The binder, an antibody Fv, covers a surface of the tail terminator protein made of a helix near the N terminus and neighbouring strands joined by a loop. All structures here are computed models of the complex, so every binding outcome is a prediction rather than a measurement.

Target sequence: MNYFGESPAAQPVLVAVLKAGFAQRGDAAHVGTKFKEGRCVRISRTSGDDTFATDTAGFLFECYDPSEAEAERLAIRVDRILKEARGQLFAGGYITGWSKTSGPVNFPDPATNLPRFQLTGDVTLLIR

Starting binder: VH: QITLKESGPTLVKPTQTLTLTCTFSGFSLSDIGVAISWIRQPPGKALEWLASIDFFDNNRYNPSLKSRLTVTKDTSKNQVVLTMTNMDPVDTATYYCARMYGTADDYWGQGTLVTVSS VL: DIQMTQSPSSLSTSVGDRVTITCRASQDIWKYVAWYQQKPGKAPKLLIYDASKLQSGVASRFSGSGSGTDFTFTISSLQPEDVATYFCQQGFLPPYTFGQGTKLEIK

Predicted starting complex, target first:
């Protein structure tokens, strides 16, 4: 692990955190950086500033399900998993903070024809 | 110089509880990003990750063995202890402790062979 | 659990040859694969981490590549001391599973 030579991407840490959180809850939602039809969470980095020991980055979470009610529950679950993730090591990084900045907001996606709830927030990582 | 060493019994009977101690030096579990992993290897077979413990007391267990495993630490003694209940002859293996740094186990103990038989 | 399928299971080749061993993960593990060398009666030794990064003190003839699900470990010119079993391991999501191993021998 190159703690000081490269800033690890926050995306794989978040994907691992959410996958682990969904597995713990028996949730079959797909998590990734690309859309997958059905029940899924797509993660997109919206902002970020890398520092020597920490990375604080903004993320958008697009929570899809064929059921509008389930898409909202998925978004609430994402927020809960992130709130609980403090101090956990995944993919070479620790999440040290999560601060939701907006959502969940009902924002249907006409391109996919699926219900979608969105939330955004800032993730703080201790990078190694 | 980073070292790890496993200690404990080398022979246990079926149904008994195995307790192994990993004693390490050259680093601390107070170091952020450091964990101790327990890994076993049956003779002639693949490595199997069992458990880990880190600075934040994130105890993680292989789900297939979770009900049988407990890992604890004593940071002041640089020790981690693995407890595995209800031992069976199929659990005969060499047991390793290793330092996990980031996403890989970069330093390993020499291993201790534990034989489970009547 | 993430399965690591390693191939070949064994390989016999000559000193100086290029050796290639592969691992396939059952799901995207980004770059988080490590490669280990294990000689008989010894603990595994880390050679490569994060798919392509050489561990300190490891000879430059060892290398790794790949991302996502498909990963390759290479010995550019096999040496007699490289006779060993080689394992991959994913470090993305616990349980941190290993491949089944590749036994490397010299003809």

The prefixes H: and L: mark the binder's heavy and light chains, and unprefixed residues belong to the target. Numbering is sequential along each chain. Each design edits the reference, the best binder so far, which is initially the starting one.

## Design 1

Problem: What follows from H:p.Asp54Asn in CDR-H2 and H:p.Tyr101Gly in CDR-H3?

Solution: The pair is predicted to be severely damaging. In the reference, H:Asp54 grazes Leu89 and Tyr94, while H:Tyr101 rests against Met1. The variant cannot be placed reliably. Losing a charge, losing a ring or loosening the loop could each be responsible.

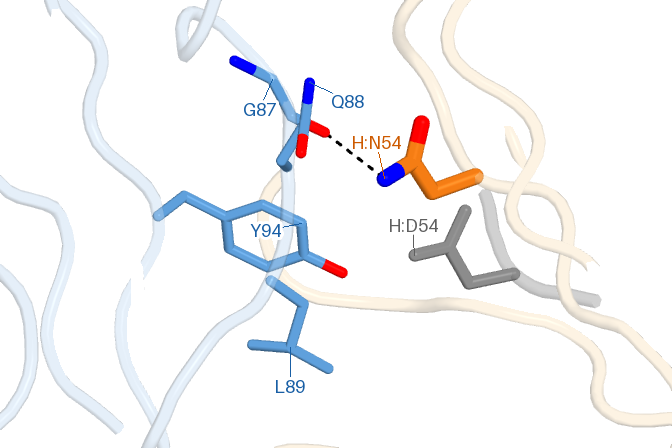
H:p.Asp54Asn is shown near Leu89 and Tyr94, with the old side chain gray, the new one orange and target residues blue. Throughout, dashed lines are the polar contacts of just the one model drawn; the text goes by what most predictions agree on, which may be fewer bonds.

## Design 2

Problem: How does the binder fare with L:p.Trp30Met in CDR-L1 and L:p.Gly91Ala in CDR-L3?

Solution: It is predicted to bind far worse, and its position becomes uncertain. L:Trp30 lies against Gln11 and Pro12 in the reference, and L:Gly91 brushes Ala91. Flexible methionine may replace a broad ring poorly, or the added methyl may crowd the target's loop.

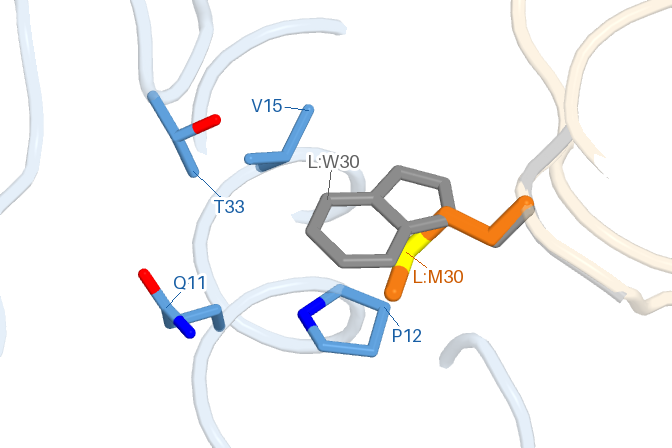
L:p.Trp30Met is overlaid on the reference pose beside Gln11, Pro12 and Val15.

## Design 3

Problem: What do H:p.Val34Phe in CDR-H1 and L:p.Tyr32Asn in CDR-L1 do?

Solution: They are predicted to diminish binding sharply, and no dependable complex emerges. Asparagine probably cannot cover Pro12 and Ala91 as L:Tyr32 does, and phenylalanine may not fit where H:Val34 just reaches Tyr94.

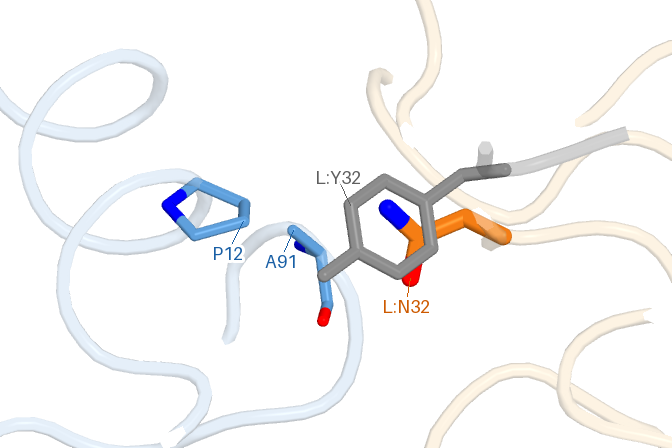
L:p.Tyr32Asn appears with Pro12 and Ala91.

## Design 4

Problem: What if two rings become charged side chains, through H:p.Phe56Lys in CDR-H2 and L:p.Tyr49Asp in the framework?

Solution: This is predicted to be advantageous, and the design becomes the reference. H:Lys56 keeps the phenylalanine's contact with Tyr94, plausibly through its aliphatic stem, but not that with Gly87. L:Asp49 gives up Met1, and L:Leu93 leaves Phe90. These losses do not explain the gain.

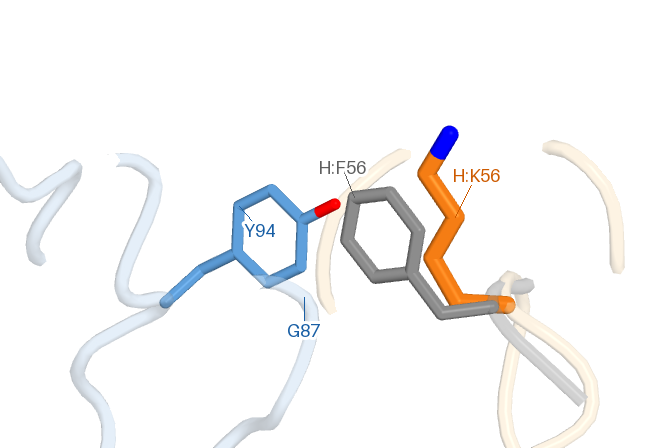
H:p.Phe56Lys is drawn with Gly87 and Tyr94.

## Design 5

Problem: How does CDR-L3 respond to L:p.Phe92Trp and L:p.Leu93Ile?

Solution: The result is a poorer predicted binder. L:Phe92 touches Pro12, Val15, Ala16 and Ala91. Tryptophan keeps Val15 and Ala16, reaches Lys19 and hydrogen-bonds to the Pro12 backbone, but loses Ala91. L:Ile93 meets Ala16 and Lys19 just as leucine does. Bridging helix and loop may matter more than an extra hydrogen bond.

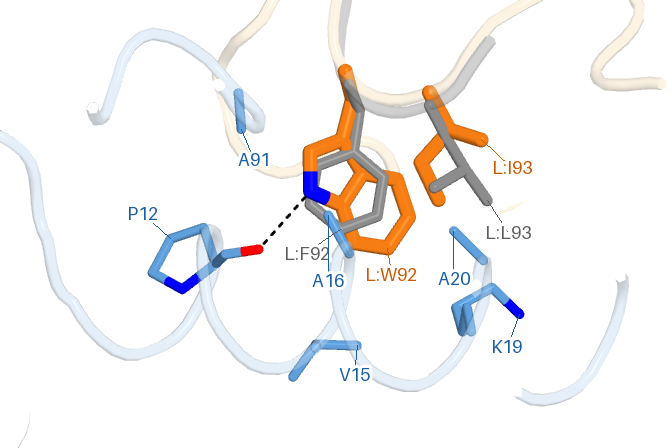
L:p.Phe92Trp and L:p.Leu93Ile appear with Pro12, Val15, Ala16, Lys19 and Ala91.

## Design 6

Problem: What comes of H:p.Asp54Arg in CDR-H2 with L:p.Asp50Asn in CDR-L2?

Solution: The combination is predicted to be strongly deleterious, with no trustworthy placement. In the reference, H:Asp54 only skims Leu89 and L:Asp50 has no lasting partner, so contacts explain little. Arginine's bulk or the loss of two negative charges may matter.

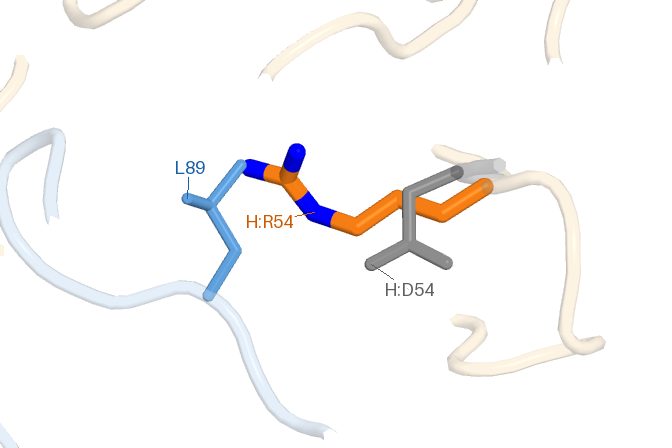
H:p.Asp54Arg is superimposed on the reference pose near Leu89.

## Design 7

Problem: What is the effect of H:p.Gly33Asp in CDR-H1 and H:p.Lys56Arg in CDR-H2?

Solution: Binding is predicted to be much worse. The binder shifts, H:Asp33 lacks the glycine's faint contact with Leu89, and H:Arg56 leaves Tyr94 and merely grazes Gly87. A carboxylate may be unwelcome beside leucine, though either edit could cause the shift.

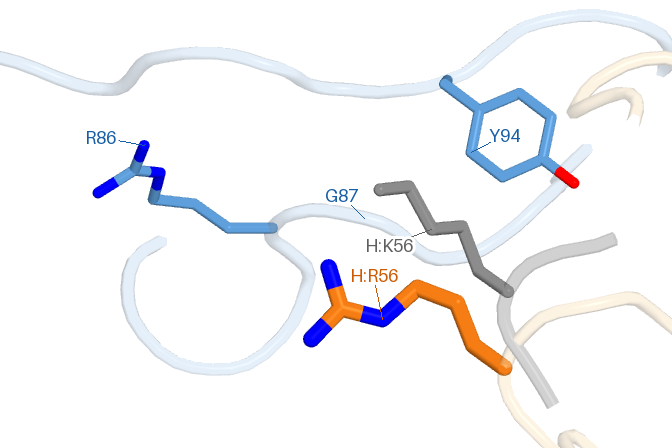
H:p.Lys56Arg is shown with Arg86, Gly87 and Tyr94.

## Design 8

Problem: How do H:p.Asp54Ile in CDR-H2 and L:p.Trp30Tyr in CDR-L1 perform?

Solution: They make a far poorer predicted binder, whose orientation is unresolved. Tyrosine may be too small to span Gln11, Pro12 and Thr33 as L:Trp30 does. Alternatively, H:Asp54, despite hardly meeting Leu89, may support its own loop in a way isoleucine cannot.

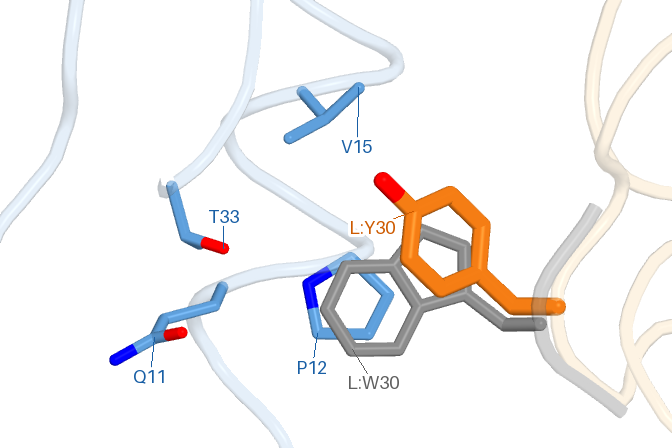
L:p.Trp30Tyr is drawn with Gln11, Pro12, Val15 and Thr33.

## Design 9

Problem: What happens with H:p.Arg60Trp in CDR-H2 and H:p.Thr103Glu in CDR-H3?

Solution: Predicted binding is greatly diminished, and no reliable pose remains. In the reference, H:Arg60 hydrogen-bonds to the Leu89 backbone and leans on Phe90, while H:Thr103 touches Ala91. Tryptophan may miss that bond, and glutamate may suit the small nonpolar alanine poorly.

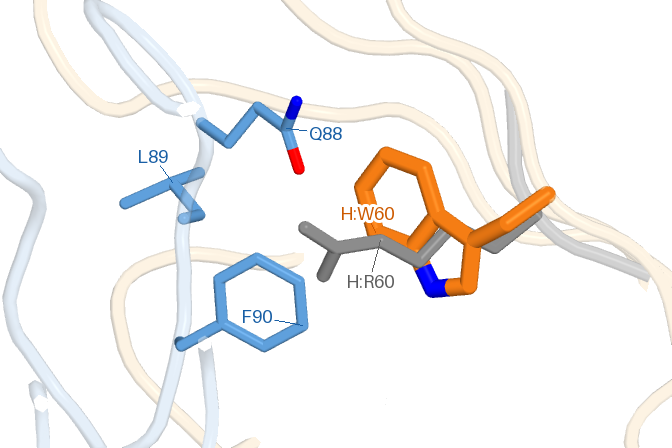
H:p.Arg60Trp appears beside Gln88, Leu89 and Phe90.

## Design 10

Problem: Where do H:p.Asn58Pro in CDR-H2 and L:p.Asp50Gly in CDR-L2 lead?

Solution: They are predicted to be highly damaging. The binder sits differently, and the hydrogen bond from H:Asn58 to the Gly87 backbone disappears. Proline cannot donate such a bond and may distort the loop. Neither L:Asp50 nor its replacement steadily contacts the target, though an indirect effect is possible.

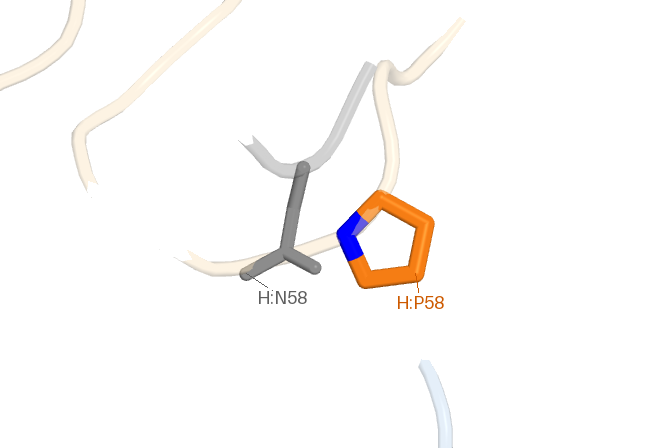
H:p.Asn58Pro is shown with the old binder laid onto the new pose.

## Design 11

Problem: What results from H:p.Gly33Leu in CDR-H1 and H:p.Gly102Ala in CDR-H3?

Solution: Together they are predicted to boost binding, and both enter the reference. Previously H:Gly33 only brushes Leu89, and H:Gly102 brushes Gly92 and Arg128. Both new side chains press against Arg128, while H:Ile32 replaces H:Phe55 against Tyr94. The pair may fill space around the target's terminal arginine and stiffen the loops.

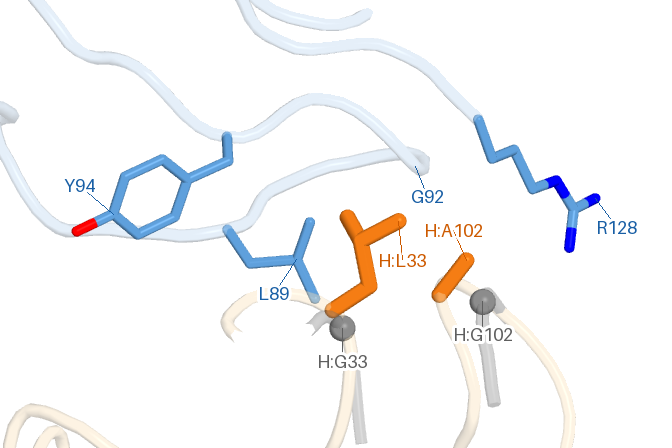
H:p.Gly33Leu and H:p.Gly102Ala appear with Leu89, Gly92, Tyr94 and Arg128.

## Design 12

Problem: What about H:p.Ile32Val in CDR-H1 with the framework reversion L:p.Asp49Tyr?

Solution: The edits are predicted to be beneficial, and both are carried forward. The shorter H:Val32 keeps Tyr94 but loses Leu126. L:Asp49, which by now forms a salt bridge with Arg128, gives way to a ring lying against that arginine, and H:Tyr101 joins it there. Aromatic rings may suit the flat guanidinium group, although neither edit is tested alone.

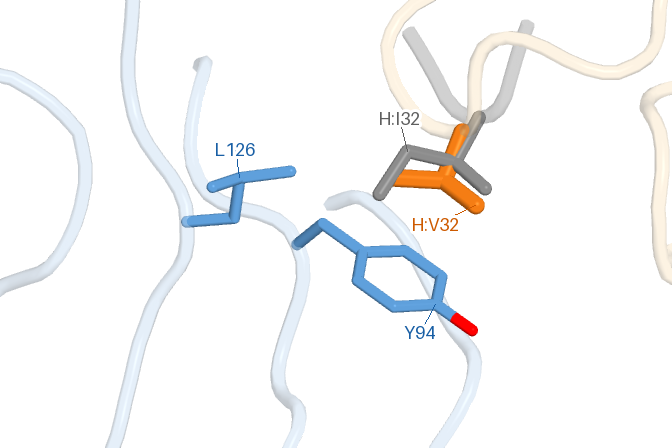
H:p.Ile32Val is drawn with Tyr94 and Leu126.

## Design 13

Problem: How does CDR-H2 respond to H:p.Asn58Tyr and H:p.Arg60Leu?

Solution: This design is predicted to bind worse. H:Tyr58 retains Gln88 but loses the bond to the Gly87 backbone, and H:Leu60 abandons both the Leu89 backbone and Phe90. L:Pro94 picks up Phe90, apparently too little to offset the missing hydrogen bonds.

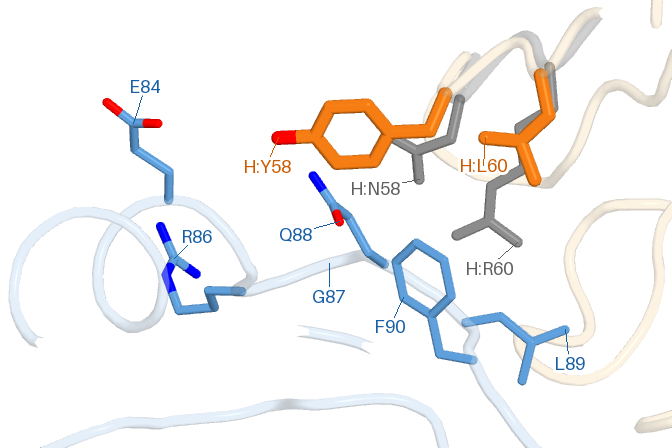
H:p.Asn58Tyr and H:p.Arg60Leu are shown with Gly87, Gln88, Leu89 and Phe90.

## Design 14

Problem: What do H:p.Ser30Thr in CDR-H1 and H:p.Asn59Lys in CDR-H2 bring?

Solution: They are predicted to be deleterious. Neither position holds the target before or after, so the effect is probably indirect. H:Phe55 replaces H:Val32 against Tyr94, H:Arg60 leaves Phe90, and H:Thr103 loses a hydrogen bond to Arg128.

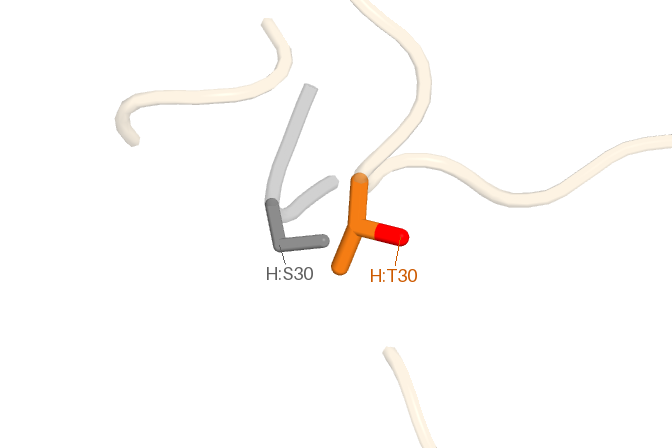
H:p.Ser30Thr is shown with no target residue near enough to draw.

## What the target favors

Design 12 is the best overall and is predicted to bind far better than the start. It carries H:p.Ile32Val, H:p.Gly33Leu, H:p.Phe56Lys and H:p.Gly102Ala.

Final binder: VH: QITLKESGPTLVKPTQTLTLTCTFSGFSLSDVLVAISWIRQPPGKALEWLASIDFKDNNRYNPSLKSRLTVTKDTSKNQVVLTMTNMDPVDTATYYCARMYATADDYWGQGTLVTVSS VL: DIQMTQSPSSLSTSVGDRVTITCRASQDIWKYVAWYQQKPGKAPKLLIYDASKLQSGVASRFSGSGSGTDFTFTISSLQPEDVATYFCQQGFLPPYTFGQGTKLEIK

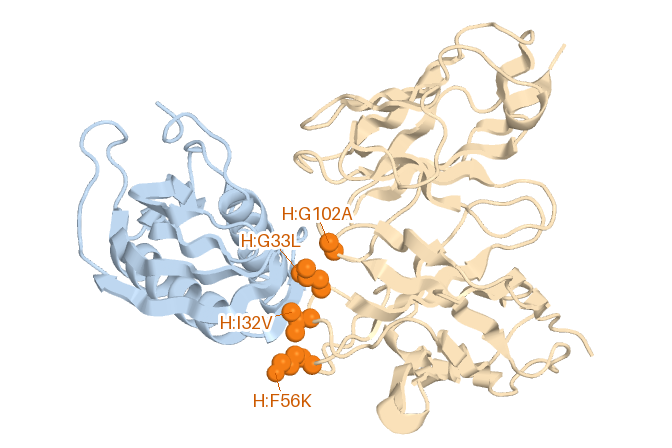
The final complex shows the target in pale blue, the binder in pale orange and side chains that differ from the start as orange spheres.

Along the helix, the predictions favor aromatic and nonpolar cover from L:Trp30, L:Tyr32, L:Phe92 and L:Leu93, with L:Gln27 hydrogen-bonding to Lys19. The backbone at Gly87 and Leu89 suits hydrogen-bond donors such as H:Asn58 and H:Arg60, while Tyr94 takes the aliphatic surfaces of H:Val32 and H:Lys56. Around Arg128, the models favor enclosure by H:Leu33, H:Ala102, H:Tyr101 and L:Tyr49, plus a hydrogen bond from H:Thr103 and a salt bridge from L:Asp50.

The predictions argue against shrinking the CDR-L1 rings, enlarging L:Phe92, sacrificing the backbone hydrogen bonds, or replacing H:Asp54 or L:Asp50. Because the edits come in pairs, each of these preferences remains an inference.